Mutating a minibinder against an ArsR family regulator

The target was a bacterial DNA-binding transcriptional regulator of the ArsR family.

Target sequence: MEALLDDHVDAMFQALADRTRRDIVRRVMVEELSVSELADSYEMSFAGVQKHVAVLERAGLVSKQRVGRAQIAHVEISAIRTVSSMLSELEGVWSARVERIDGLLAQDGPEVDENKEQSCLSSKPPTTNIP

Starting binder: QNRRSSEADRIYRARLMRFFDLVDRFEDLIRENLPGRHRRRLLRAIEEFDLEGLIDARDEAERILERLRRRRQ

The predicted pose of the binder on its target:
Amino acid sequence: MEALLDDHVDAMFQALADRTRRDIVRRVMVEELSVSELADSYEMSFAGVQKHVAVLERAGLVSKQRVGRAQIAHVEISAIRTVSSMLSELEGVWSARVERIDGLLAQDGPEVDENKEQSCLSSKPPTTNIP
Amino acid sequence: QNRRSSEADRIYRARLMRFFDLVDRFEDLIRENLPGRHRRRLLRAIEEFDLEGLIDARDEAERILERLRRRRQ
């Protein structure tokens, strides 16, 4: 992929910075899902899921196609090729470093997060803080 | 004229899924093992998805975890 669309590539990566959006892409890569079906899988409102899908669509990662009364989400395979090709160099470096961190934790178990639970244990990713 | 997903397209999809798994695991490791200020800073760096910032956050998390591990001896 040439660099002639750097702003477009940046938009694709920014759209993938959110864990929920990564999960949405993962799911629509392997099956046809309507936006309503996607919304059933997440603890946020239907409007919240629609907002995530819109971000992915603007970035060119997903498109919607009307089939009957449903809007079926599809990945754009050309965008997948673009992002995947750019990640090929990083995958090895990332995998080795994440495995090193994982190994450090497995040696002793995960006790470093014993923090008095001040944080209220929010399990939601930071979707409400997306700018 | 077999127009099914090509082997190249399958490879691209698999690579992206593996990378998503790596980033998700890194986020989980940060959430589960780092105290609040470090946790929030590193998660924000992931949200920016800047390749340099991701590398820096990964390296910083490794340094913090190494320091915490050494204190437990």

All structures and binding changes here were predicted by computation, not observed in experiments.

The first variant, Glu27→Leu, replaced a glutamate that formed a salt bridge with the target's Arg22. Applied to the starting design, it was predicted to disfavor binding, so that design remained the parent. The variant could not be placed reliably on the target, possibly because leucine offers the arginine no countercharge.

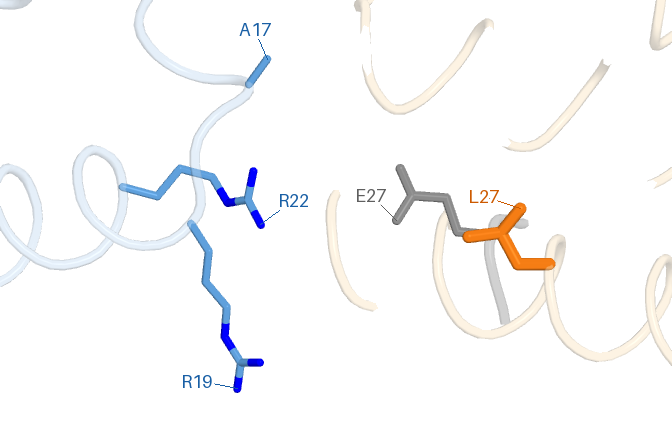
Glu27→Leu is shown with the old side chain gray, the new one orange, and target Ala17, Arg19 and Arg22 blue. Throughout, dashed lines are the polar contacts of just the one model drawn; the text counts only contacts that most of the models share.

In Glu47→Lys + Arg58→Glu, the glutamate had only grazed target Ala17, while the arginine had leaned on target Trp94 and the like-charged Arg97. With both mutations, the predicted hold stayed about the same, and the parent was kept. Glu58 formed a salt bridge with Arg97, but the binder's Glu62 lost its own, so one acid may simply have displaced another.

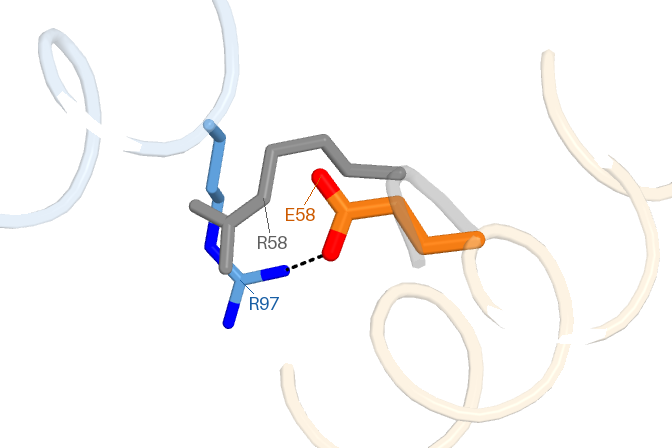
Arg58→Glu is shown beside target Arg97, with the old binder laid onto the new pose.

Leu16→Glu altered a first-helix residue nestled against target Met29 and Ile80. Afterward, the binder was predicted to hold on more loosely than the parent. No dependable pose emerged, and the likely cost was burying a charge among nonpolar side chains.

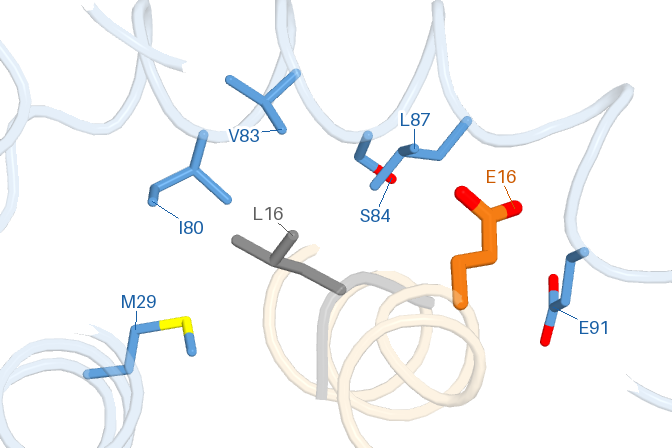
Leu16→Glu is laid onto the earlier pose, near target Met29, Ile80 and Leu87.

Leu29→Ile changed a residue resting against target Ile101 and Leu105. It rendered the modelled binder stickier, and this variant became the parent. Isoleucine kept the same partners, while the binder's Arg13 gained a hydrogen bond to the backbone of target Met29 and its Phe19 reached target Leu90. Earlier branching of the side chain may have subtly reseated the helix.

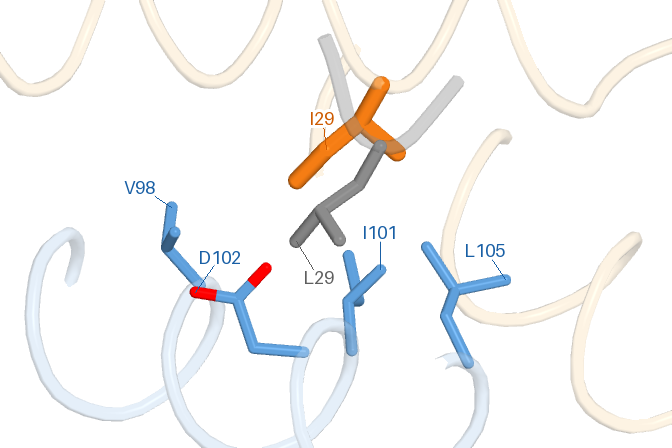
Leu29→Ile is shown with target Val98, Ile101 and Leu105.

Tyr12→Gln + Leu68→Arg replaced a tyrosine lying against target Arg81 and Ser84, with a backbone hydrogen bond to the latter, and a leucine with no lasting target contact. Predicted affinity fell, and the pair was dropped. The pose was uncertain, and neither mutation could be singled out.

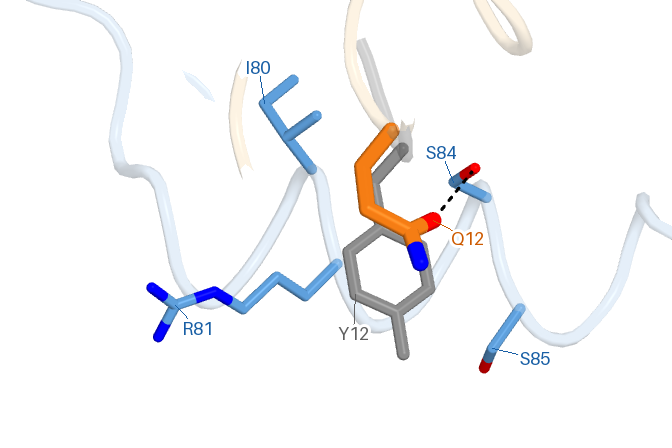
Tyr12→Gln is shown near target Arg81 and Ser84.

Ile46→Leu + Leu54→Gln changed an isoleucine that brushed target Ala17 and a third-helix leucine set against target Trp94. The pair was predicted to disfavor binding strongly and left no trustworthy pose. A polar amide probably suited the tryptophan's greasy surroundings poorly, though position 46 may have contributed.

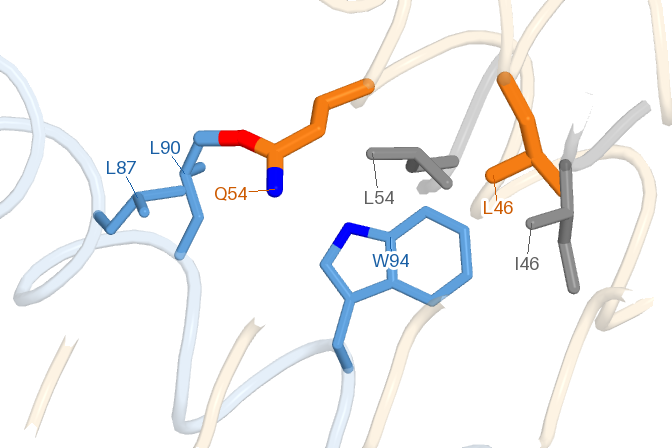
Leu54→Gln + Ile46→Leu is shown with target Leu87, Leu90 and Trp94.

Glu62→Asp shortened a side chain that touched target Ile101 and formed salt bridges with target Arg97 and Arg100. With aspartate present, the hold was predicted to loosen, and the pose became unreliable. Since the charge was unchanged, lost reach was the likelier cause.

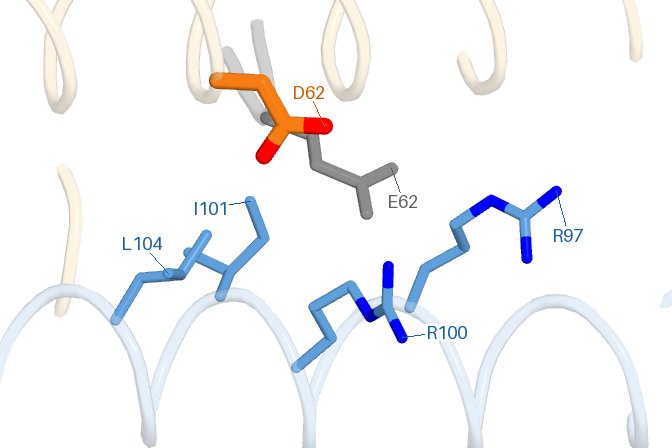
Glu62→Asp is shown among target Arg97, Arg100 and Ile101.

Tyr12→Ala + Glu62→Phe removed both the ring beside target Arg81 and Ser84 and the acid bridging target Arg97 and Arg100. The binder was then predicted to hold on more tightly, and both mutations entered the parent. Ala12 kept the Arg81 contact and backbone hydrogen bond, while Phe62 lay against Arg100 and target Ile101. Nonpolar contact may have compensated for the salt bridges, but the credit could not be divided between the mutations.

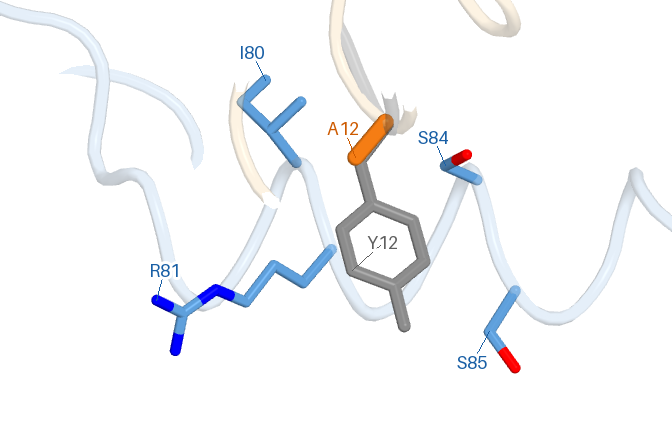
Tyr12→Ala is shown near target Ile80, Arg81 and Ser84.

Leu54→Ala + Glu66→Asp trimmed the leucine on target Trp94 and a glutamate that skimmed target Leu104. The modelled binder became far less sticky and had no reliable pose. Both variants lacking Leu54 had now suffered badly, suggesting that Trp94 needed its nonpolar bulk, although each carried a second mutation.

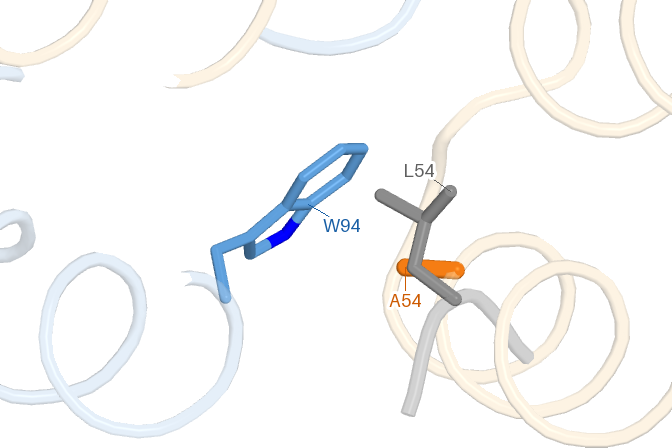
Leu54→Ala is shown beside target Trp94.

Ile55→Leu reshaped a side chain touching target Leu90. Predicted affinity held about steady, and the parent stayed. Leucine touched target Trp94 instead, apparently trading one hydrophobic contact for a comparable one.

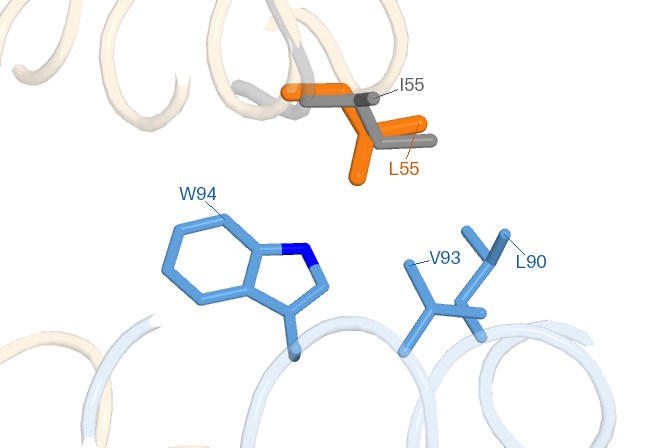
Ile55→Leu is shown with target Leu90, Val93 and Trp94.

Phe26→Tyr added a hydroxyl to a ring lying against target Trp94. This was predicted to disfavor binding. The ring stayed on Trp94, so the contacts offered little explanation, though the hydroxyl may have been costly to bury.

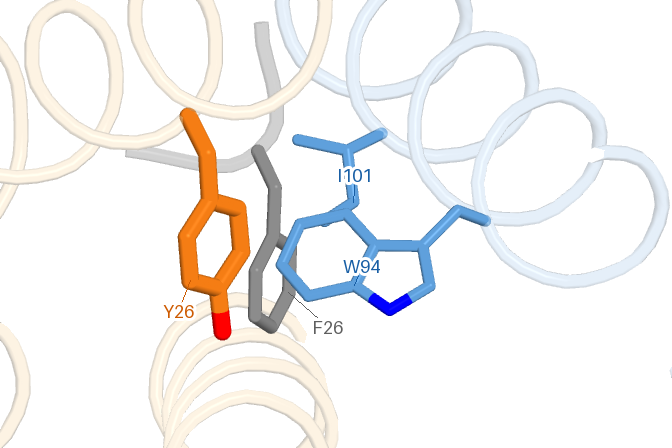
Phe26→Tyr is shown beside target Trp94 and Ile101.

Asp9→Leu replaced an acid that touched target Ile77 and formed a salt bridge with target Arg81. With leucine there, the predicted hold loosened greatly. The Ile77 contact survived, but the salt bridge vanished, along with the binder's Ala12 contacts to target Arg81 and Ser84. The charge pair had probably anchored this end of the helix.

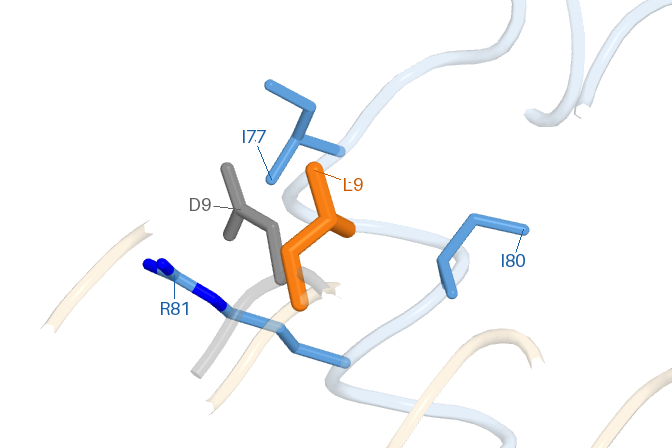
Asp9→Leu is shown with target Ile77, Ile80 and Arg81.

Asp59→Gly removed a salt bridge partner of target Arg97. The binder was then expected to hold on more loosely than the parent. Glycine made no steady target contact, and besides losing the charge, it may have weakened the third helix.

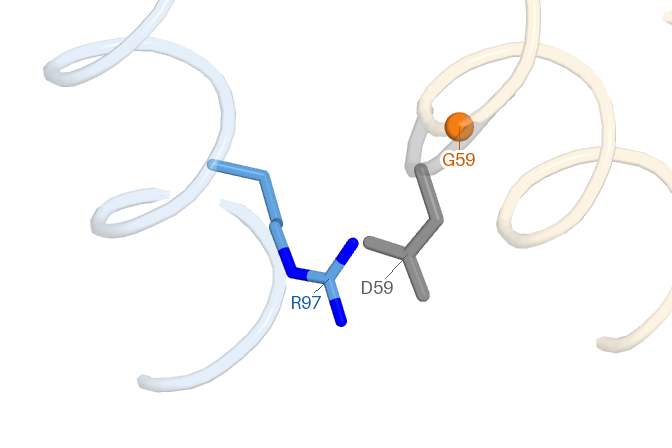
Asp59→Gly is shown near target Arg97.

In Arg13→Phe + Leu65→Val, the arginine had touched target Met29 and Ile77 and hydrogen-bonded to the Met29 backbone, while the leucine had met target Leu105. The pair rendered the modelled binder much less sticky. Phe13 contacted target Met29 and Ile80, and Val65 contacted target Leu104 and Leu105. Losing the hydrogen bond may have mattered, but neither mutation was tested alone.

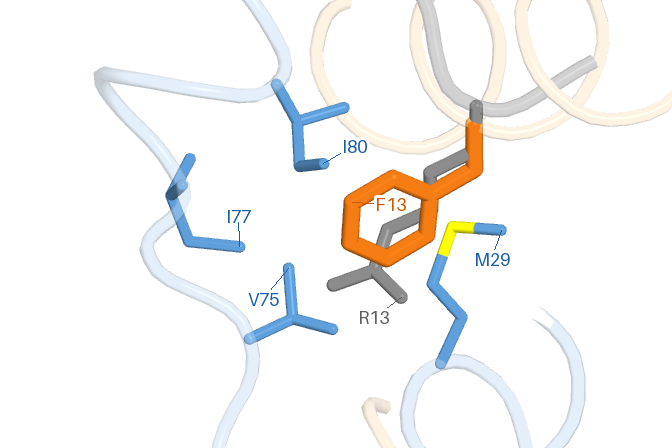
Arg13→Phe is shown with target Met29, Ile77 and Ile80.

Phe20→Tyr modified a ring enclosed by the target's Leu16, Arg22, Val25 and Arg26. Predicted affinity fell sharply, and no convincing pose remained. The pocket probably had neither room nor a hydrogen-bond partner for the hydroxyl.

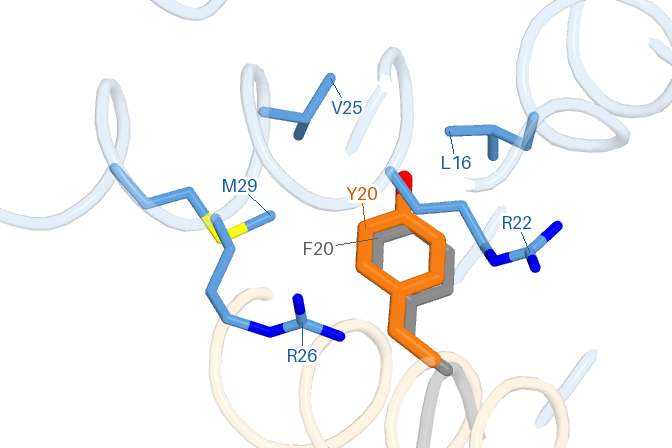
Phe20→Tyr is shown among target Leu16, Arg22, Val25 and Arg26.

Ile46→Asn put a polar group in the second helix, where isoleucine had just brushed target Ala17. It was predicted to disfavor binding. The pose shifted: the binder's Phe49 lost target Phe13, and its Asp50 approached the like-charged target Asp10. Ile46 may therefore have mattered mainly by supporting the neighboring loop.

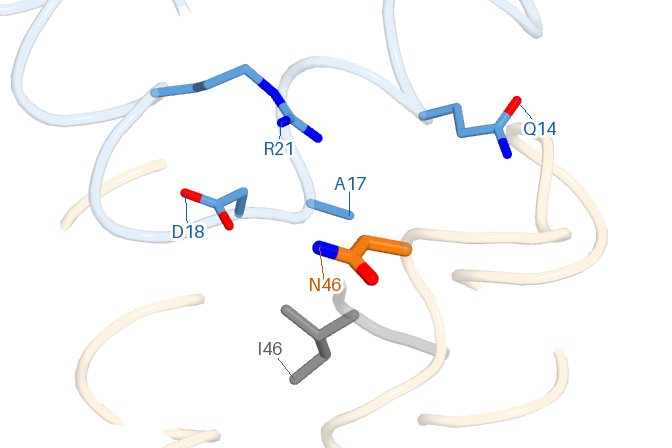
Ile46→Asn is shown near target Gln14 and Ala17, with the old binder laid onto the new pose.

Leu22→Pro replaced a first-helix residue in contact with target Trp94, Ser95 and Val98. With proline present, the hold was predicted to loosen. Proline kept no stable target contact and, lacking a backbone NH, probably also strained the helix.

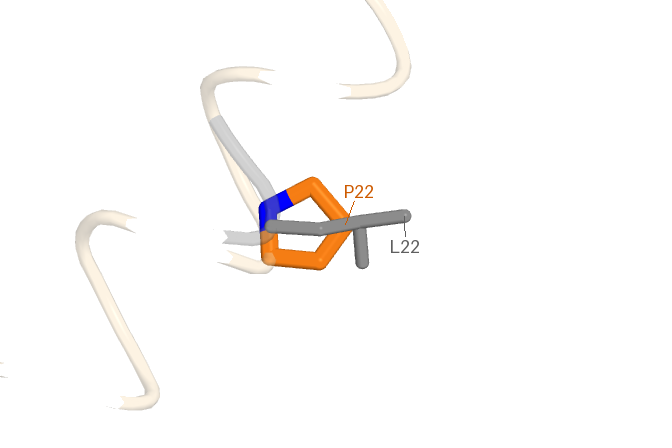
Leu22→Pro is shown with the old binder laid onto the new pose and no target residue close enough to draw.

Arg58→Ala cut back a side chain that lay against target Val93, Trp94 and the like-charged Arg97, and hydrogen-bonded to the Val93 backbone. The binder was then predicted to hold on far more tightly, and the mutation was kept. Ala58 touched only Arg97, while the binder's Val23, Phe26 and Leu51 gained contacts with target Trp94, Ile101 and Leu87, respectively. Glutamate here had brought no clear gain in an earlier paired variant, so shedding bulk, as well as repulsion, may have let the helices settle closer.

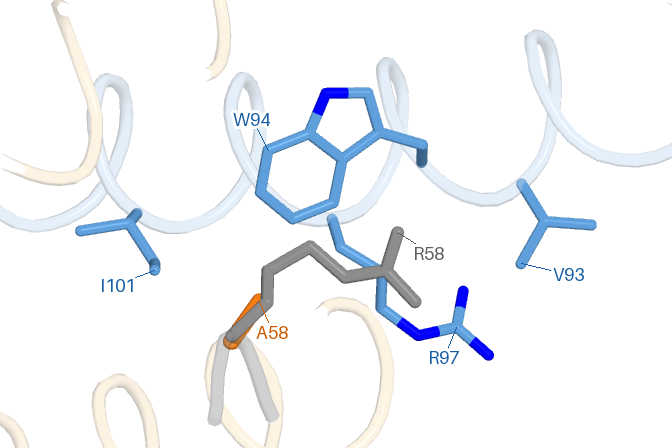
Arg58→Ala is shown with target Val93, Trp94, Arg97 and Ile101.

That variant was the best overall, carrying Tyr12→Ala + Leu29→Ile + Arg58→Ala + Glu62→Phe. It had a confidently modelled interface and was predicted to bind far better than the starting design.

Final binder: QNRRSSEADRIARARLMRFFDLVDRFEDIIRENLPGRHRRRLLRAIEEFDLEGLIDAADEAFRILERLRRRRQ

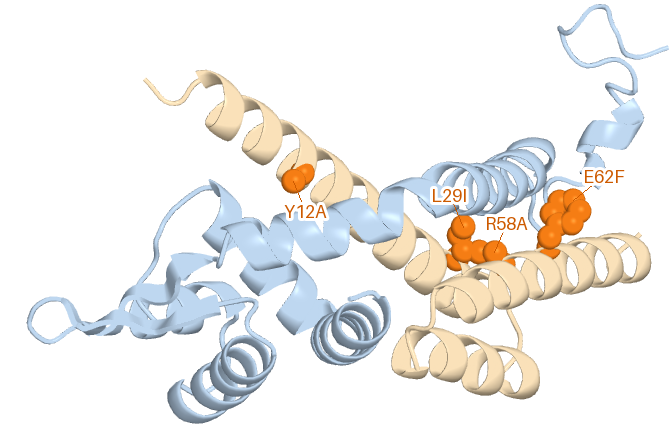
The final complex is shown with the target pale blue, the binder pale orange and the mutated side chains as orange spheres.

For this target, the predictions favored a hydrophobic center supplied by the binder's first and third helices: Leu16 against target Met29 and Ile80, Phe20 in the pocket by target Val25, Ile29 against target Ile101 and Leu105, and Leu22, Phe26 and probably Leu54 around target Trp94. Around that center, they favored acids at binder positions 9, 27 and 59, facing target Arg81, Arg22 and Arg97. Position 58 did best with a small, neutral side chain, position 55 accepted isoleucine or leucine, and Ala12 and Phe62 were favored as a pair.

The predictions argued against removing those acids, adding hydroxyls to the binder's Phe20 or Phe26, or placing a charge at position 16, proline at 22, asparagine at 46, arginine at 58 or a short acid at 62.